Target, the S4 RNA-binding domain of small ribosomal subunit protein uS4 from Clostridioides difficile: RRLDNVVYRMGLASSRKEARQLVTHGHFTLNGNKVDIPSLIVKVGDVIEVKEKSRSSAKFKNLVEVN

Starting nanobody (VHH): QVQLQESGGGLVQAGGSLRLSCAASGTSSTVLADGWYRQAPGKQREWVAGIDSGDILLYADFVKGRFTISRDNAKNTVFLQMNSLKPEDTAVYYCNRDVRDRGEEYLPWGKGTQVTVSS

Predicted structure:
Amino acid sequence: RRLDNVVYRMGLASSRKEARQLVTHGHFTLNGNKVDIPSLIVKVGDVIEVKEKSRSSAKFKNLVEVN
Amino acid sequence: QVQLQESGGGLVQAGGSLRLSCAASGTSSTVLADGWYRQAPGKQREWVAGIDSGDILLYADFVKGRFTISRDNAKNTVFLQMNSLKPEDTAVYYCNRDVRDRGEEYLPWGKGTQVTVSS
């Protein structure tokens, strides 16, 4: 499973293209090490961290309160 | 229609722990990921942690190992174990499920569960 696809599936980016850009710009670490390769294969047990800037740029779906 | 119910919040002293639960119910669909978010008064909602369909875990860097996301597929429930809580963790915590392949643009947010950390 590619790191950029994981970023996209998590809703941290609104498109796969944006997800690739976030990764190449160094917004993530893998097991404590900075990573910038979108095609990096991640596996169960890996710990991925997201820098504050990337979190604030993620597309939140709808902020509308549930009725 | 999928519905999400957050629970487990409360008032806790700094350094304490809470475990949040997000129970999902309703018509099933293909799940891409589950996530936890939080929103403090006057601030934008921020992403905290996520777990995808392949059990890949992601955390915001401010978590710094204090929170652990997990999922129990048999109970259709996602958890956030929060340890070493700090006053700045005070917020309403929401879960959300990404099911983008249903043709619906977005699932509604739940009401959230309040977490208050006193010093």
């Amino acid at each position: 499973r590619r790191l950029d696809n994981v970023v996209y599936r998590m809703g941290l980016a609104s498109s796969r293209k944006e997800a690739r850009q976030l990764v190449t710009h160094g917004h993530f670490t893998l097991n404590g090490n900075k990573v910038d390769i979108p095609s990096l294969i991640v596996k169960v047990g890996d710990v991925i961290e997201v820098k504050e800037k990337s979190r604030s740029s993620a597309k939140f779906k709808n902020l509308v309160e549930v009725n | 229609q999928v519905q999400l119910q957050e629970s487990g919040g409360g008032l806790v002293q700094a350094g304490g722990s809470l475990r949040l639960s997000c129970a999902a119910s309703g018509t099933s669909s293909t799940v891409l990921a589950d996530g936890w978010y939080r929103q403090a008064p006057g601030k934008q909602r921020e992403w905290v942690a996520g777990i995808d369909s392949g059990d890949i875990l992601l955390y915001a860097d401010f978590v710094k190992g204090r929170f652990t996301i997990s999922r129990d597929n048999a109970k259709n429930t996602v958890f956030l174990q929060m340890n070493s809580l700090k006053p700045e963790d005070t917020a309403v915590y929401y879960c959300n499920r990404d099911v983008r392949d249903r043709g619906e643009e977005y699932l509604p947010w739940g009401k959230g569960t309040q977490v208050t950390v006193s010093s």

The site joined a helix carrying target V6 and M10, the V42–V44 loop and the I48–V50 strand, with R1 and R55 at its edges. The nanobody met it mainly with CDR2 and nearby framework, pairing the backbones of its Y59 and D61 with that strand. Numbering runs sequentially along each chain, not by an antibody scheme. All structures and binding outcomes here were predicted, with no affinity measurements behind them.

## Variant 1: L58M and D98L

Modeling suggested that, with L58M and D98L, the binder gained affinity. In CDR2, L58 had rested on target V6, M10 and I48, while M58 traded V6 for V7 and F28. In CDR3, D98 had only grazed target R9 and G11, whereas L98 packed against R9. Binder W47 also gained a hydrogen bond to the target M10 backbone. Either new nonpolar contact could have helped, and both mutations were carried forward.

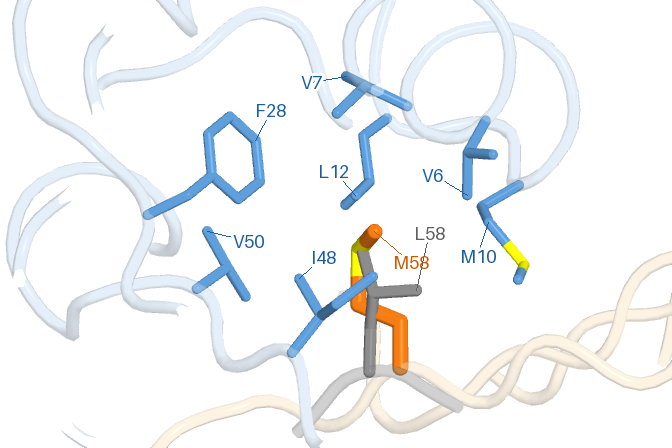
L58M among target V7, M10, F28 and I48, with the old side chain gray, the new one orange and target residues blue. In every panel, a dashed line is a polar contact in that particular model; the discussion ignores those that don't recur across predictions.

## Variant 2: D52Y and S53R

Incorporating D52Y and S53R in CDR2 was predicted to reduce affinity. Y52 lay against target V6, R9 and M10 but gave up the salt bridge from D52 to target R1. R53 found no stable partner, and the binder shifted. Removing an acid and adding a base probably suited this arginine-rich edge poorly.

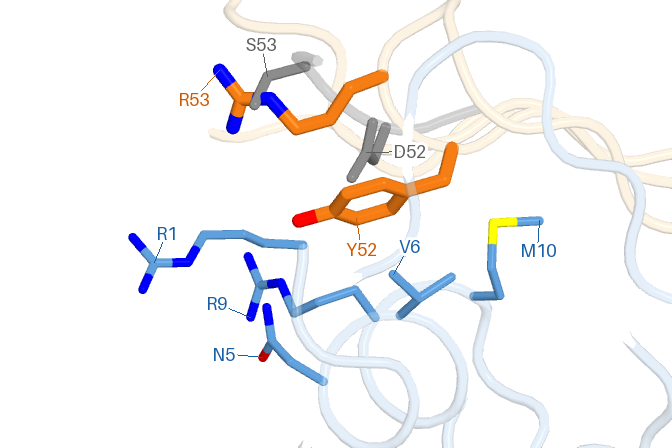
D52Y and S53R near target R1, V6, R9 and M10.

## Variant 3: L57I

L57I left predicted affinity about unchanged and was not kept. Both side chains only brushed target M10, D46 and I48, so their shape at this CDR2 position seemed to matter little.

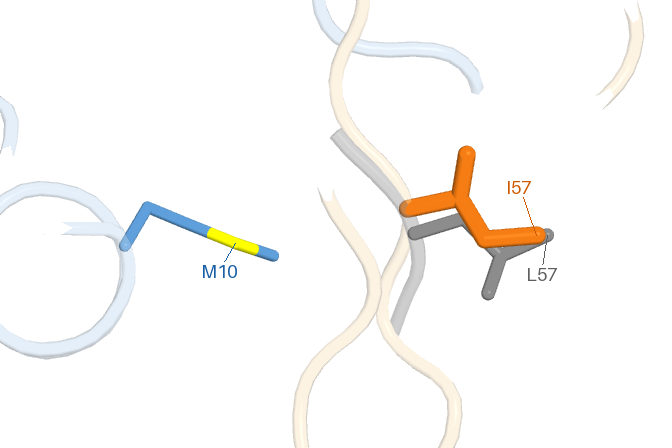
L57I beside target M10.

## Variant 4: G50Y and S53D

Against the best design so far, the G50Y and S53D variant was predicted to bind far more weakly. No reliable binding pose emerged. Binder G50 had sat just off target M10, where a tyrosine ring may not fit, though the acid at 53 could also have contributed.

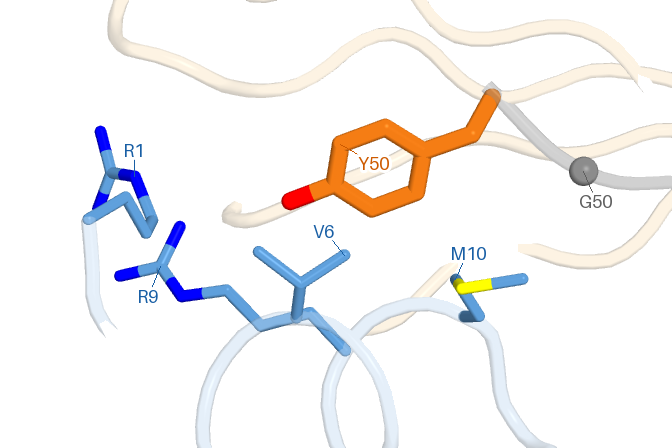
G50Y near target V6, R9 and M10.

## Variant 5: G50A and L107F

With G50A and L107F, the modeled binder lost affinity. The new methyl at 50 touched target M10, but binder I56 let go of target K43 and V44. In CDR3, F107 loosened the contact that L107 had made with target L63. Even a little extra bulk at 50 may have displaced CDR2, although the two effects were not separated.

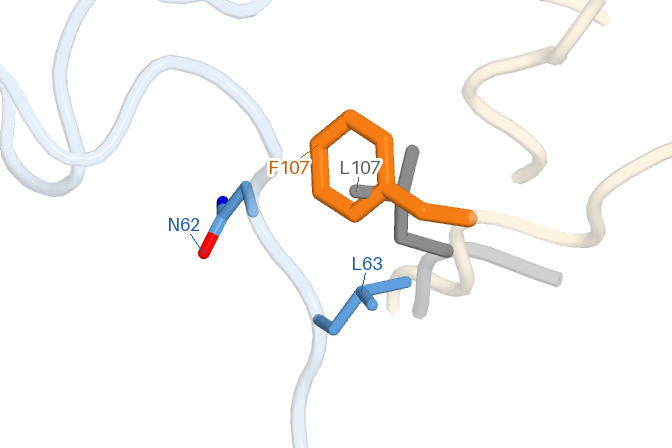
L107F beside target N62 and L63.

## Variant 6: S53Y and Y59I

Introducing S53Y and Y59I was expected to reduce affinity. Y53 made no lasting contact, where serine had skimmed target R1 and R9. I59 kept the backbone hydrogen bonds to target I48 and V50 and added packing on E49, with which binder K64 also formed a salt bridge. These contacts did not explain the loss.

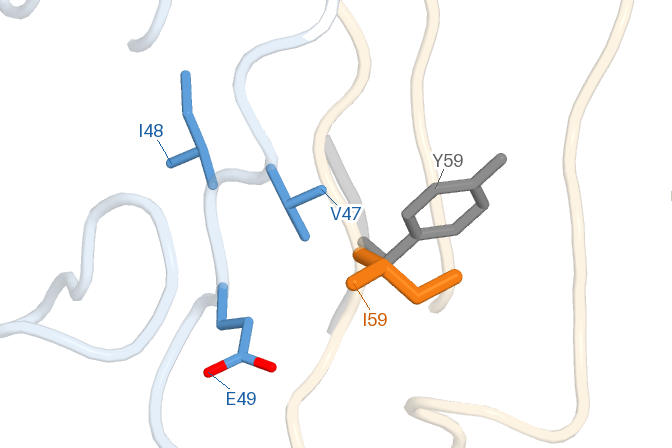
Y59I along target V47, I48 and E49.

## Variant 7: M58L and L98R

Together, M58L and L98R kept computed affinity roughly level. L58 returned to target V6, M10 and I48, and R98 lay against target G11 instead of R9. The earlier gain therefore did not seem to need methionine at 58 or leucine at 98 specifically, unless the new mutations offset each other. M58 and L98 stayed.

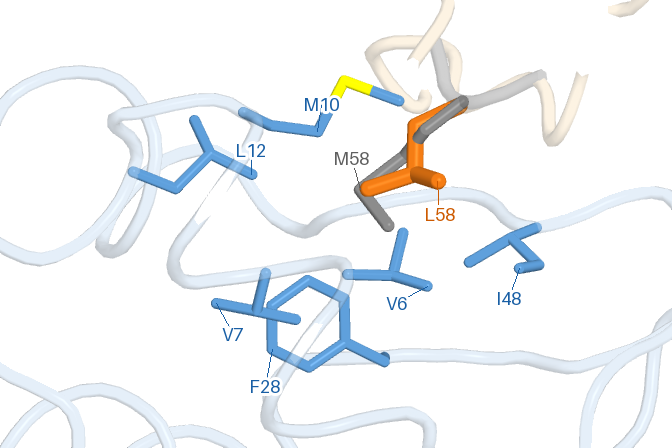
M58L among target V6, V7, M10, F28 and I48.

## Variant 8: I56K and E105D

The I56K and E105D variant bound far more weakly in the prediction than the best design so far, with no dependable pose. Binder I56 had packed against target V42, K43 and V44, a largely nonpolar spot ill suited to lysine's charge. In CDR3, E105 had hydrogen-bonded to target Y8 and formed a salt bridge with R16, which the shorter aspartate might not reach.

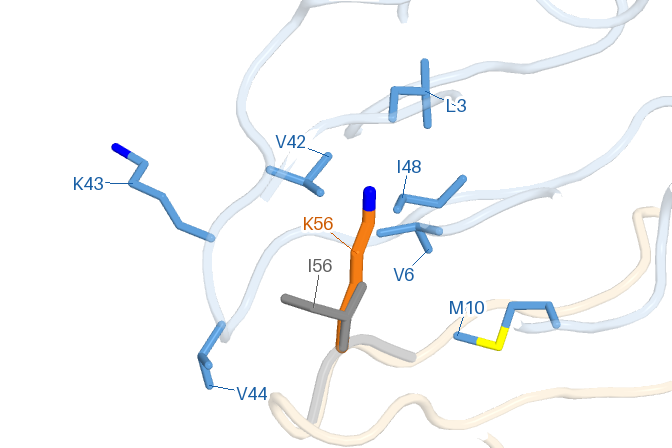
I56K, laid onto the earlier design's pose, near target V6, V42, K43 and V44.

## Variant 9: I56Y and L57I

Modeling suggested that I56Y with L57I cost the binder much of its affinity. Y56 still lay on target V42–V44 and also reached R1 and V6, while I57 remained peripheral. Since L57I alone had been neutral, tyrosine was the likely cause. Its ring may have fitted poorly despite touching more of the target.

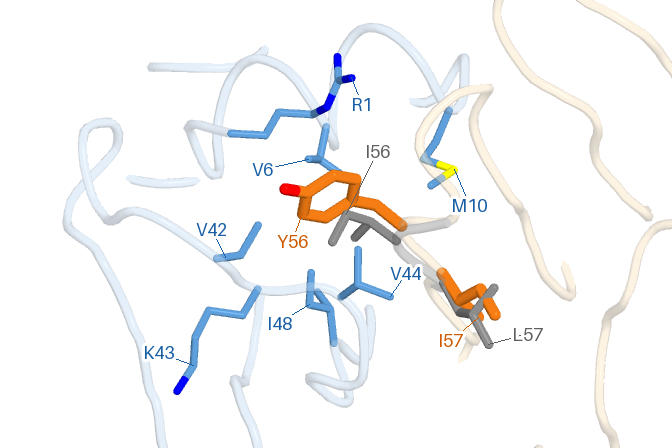
I56Y and L57I near target R1, V6, M10 and V42–V44.

## Variant 10: A33Q and L107R

Incorporating A33Q and L107R was predicted to boost affinity. In CDR1, Q33 covered target M10 as well as R9, which alanine had already touched. R107 exchanged leucine's packing on target L63 for a hydrogen bond to the R9 backbone, and its own backbone bonded to target N67. Arginine is a good donor for exposed carbonyls near the end of a helix, though either mutation could have driven the gain. Both were carried forward.

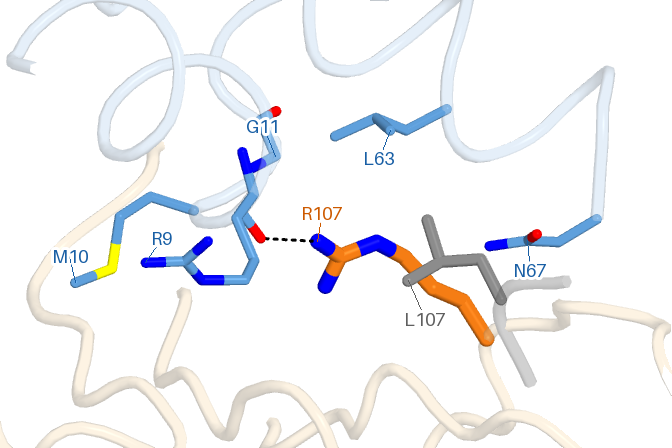
L107R near target R9, L63 and N67.

## Variant 11: I51Y and I56V

The pair I51Y and I56V sharply lowered predicted affinity. Position 51 stayed at the margin of target M10. The shorter V56 kept target V42 and picked up I48 but lost V6, K43 and V44, and CDR2 formed new backbone bonds to target G45 and D46. Valine may have underfilled the site, although Y51 could also have reshaped CDR2.

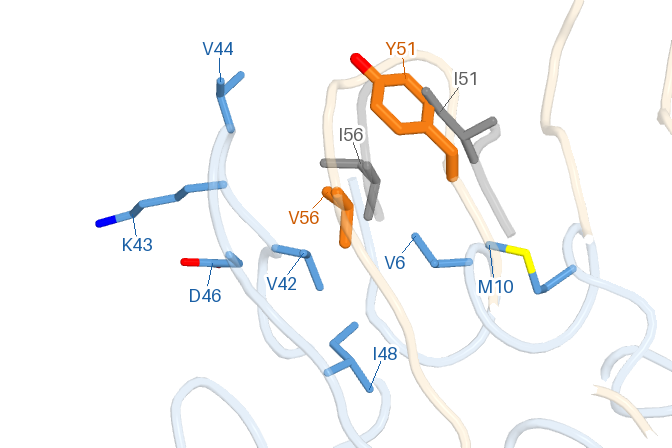
I56V and I51Y near target V6, M10, V42–V44 and I48.

## Variant 12: M58I

Compared with the best design so far, the M58I variant was predicted to bind more tightly. I58 kept target M10 and I48 and exchanged V7 and F28 for L12 and V50. A β-branched side chain favors strand geometry and is less flexible than methionine, which plausibly suited this hydrophobic patch beside the paired backbones. I58 was kept.

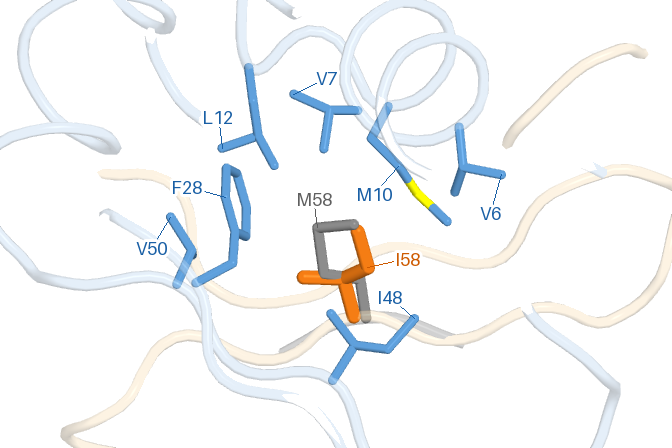
M58I among target M10, L12, I48 and V50.

## Variant 13: Y59N and R107Y

With Y59N and R107Y, the modeled binder lost a great deal of affinity. N59 preserved the backbone pairing with target I48 and V50. Y107 packed against and hydrogen-bonded to target K61, abandoning arginine's bond to the R9 backbone. Binder W47 also lost its bond to the target M10 backbone, so the hold on that helix appeared to loosen.

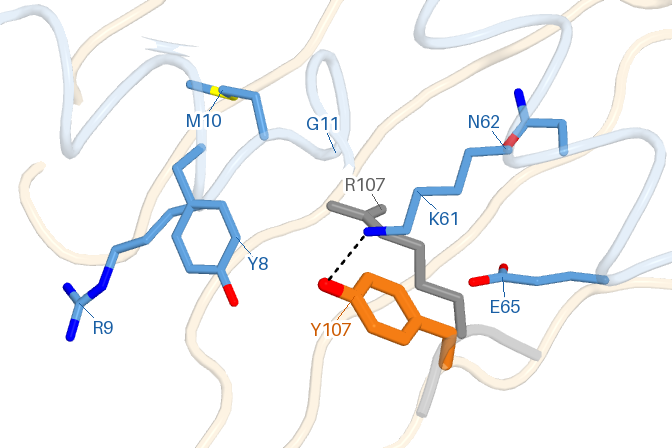
R107Y near target R9, K61 and N62.

## Variant 14: R107Y

Incorporating R107Y alone was predicted to reduce affinity steeply. Here Y107 merely skimmed target R9, G11 and N62, and the bond to the R9 backbone was again missing. This mutation was enough for a large loss without Y59N, supporting a role for arginine's hydrogen bond.

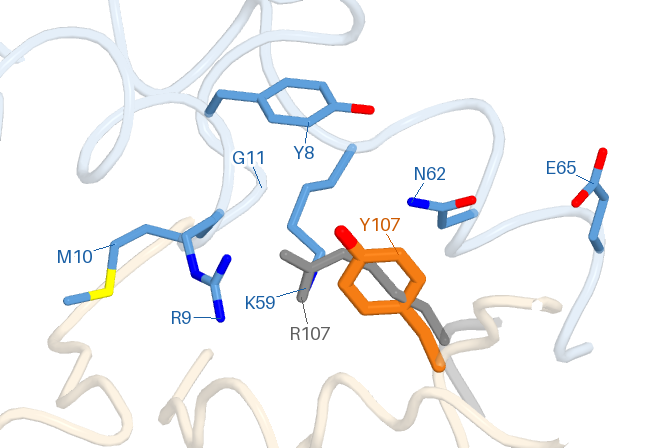
R107Y near target R9, G11 and N62.

## Variant 15: G54R and R107S

G54R with R107S lowered computed affinity greatly and left no trustworthy pose. Serine was probably too short to replace arginine's bond to the target R9 backbone. In CDR2, R54 also put a positive charge where glycine had lain close to target R1 and V44, so either mutation could have hurt.

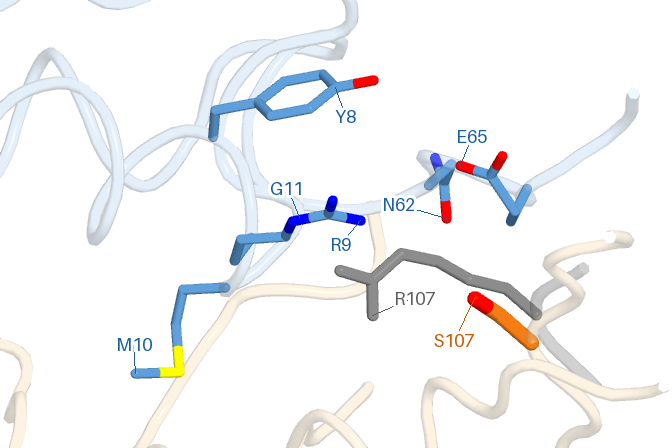
R107S near target R9, M10 and G11.

## Variant 16: D52L and I58P

Next to the best design so far, the D52L and I58P variant was expected to bind far more weakly. It had no convincing pose. Leucine could not keep the salt bridge from binder D52 to target R1. Proline, lacking a backbone NH, probably distorted the binder strand where I58 had covered target M10, L12, I48 and V50.

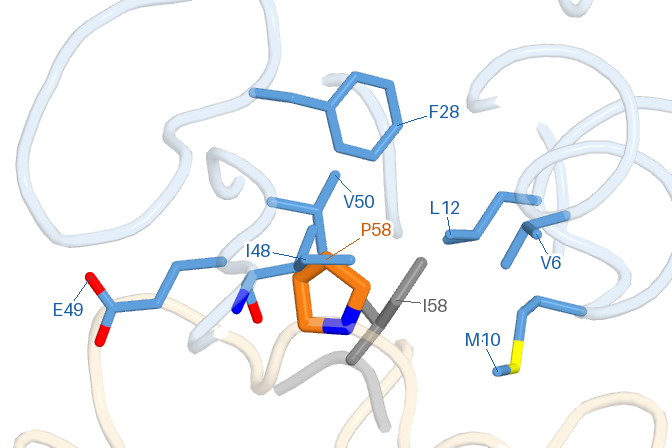
I58P, laid onto the earlier design's pose, near target M10, L12, I48 and V50.

## Variant 17: L98I

Modeling suggested that, with L98I, the binder lost affinity. Both side chains made only glancing contact around target R9. However, binder Q33 lost its packing on R9, and W47 lost both target V50 and its bond to the M10 backbone. Branching near the backbone may have disturbed CDR3 and its neighbors indirectly.

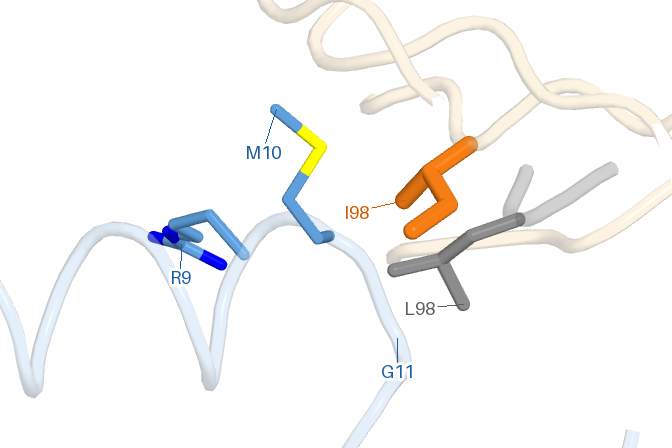
L98I beside target R9, M10 and G11.

## Variant 18: Q33V and G54D

Introducing Q33V and G54D was predicted to reduce affinity. V33 packed on target R9 and M10 as glutamine had, and D54 added a salt bridge to target R1. The contacts offered no explanation, though replacing glycine may have strained the CDR2 turn.

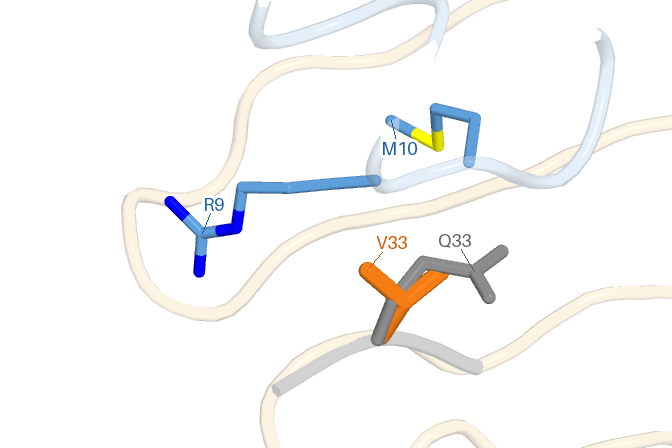
Q33V against target R9 and M10.

## The best design and what the target favored

Variant 12 was the best design, predicted to bind far more tightly than the start through a confidently modeled interface. It carried A33Q, L58I, D98L and L107R.

Its sequence: QVQLQESGGGLVQAGGSLRLSCAASGTSSTVLQDGWYRQAPGKQREWVAGIDSGDILIYADFVKGRFTISRDNAKNTVFLQMNSLKPEDTAVYYCNRLVRDRGEEYRPWGKGTQVTVSS

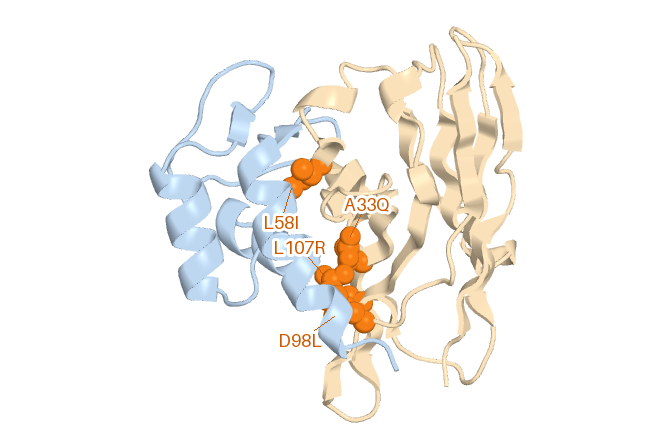
The final complex, with the target pale blue, the binder pale orange and side chains that differ from the start as orange spheres.

The predictions favored a closely fitted aliphatic core, with binder I58 on target M10, L12, I48 and V50, and binder I56 on target V6 and V42–V44. Beside it, binder W47 packed on target M10, L12, V50 and R55, and the backbones of binder Y59 and D61 paired with the target strand. W47 and D61 were never varied.

Around that core, the models favored arginine at binder 107 to bond with the target R9 backbone, and aspartate at 52 to pair with target R1. The best design also had glutamine at 33 over target R9 and M10, and leucine at 98, where it outperformed isoleucine. Position 57 accepted either leucine or isoleucine.

The clearest substitutions to avoid were tyrosine at 107 and, very likely, at 56. Replacing G50, D52, S53, G54 or Y59, putting lysine or valine at 56, or putting proline at 58 also went with weaker predicted binding, though always alongside another mutation. Extra contacts, even a new salt bridge, did not by themselves mean higher predicted affinity.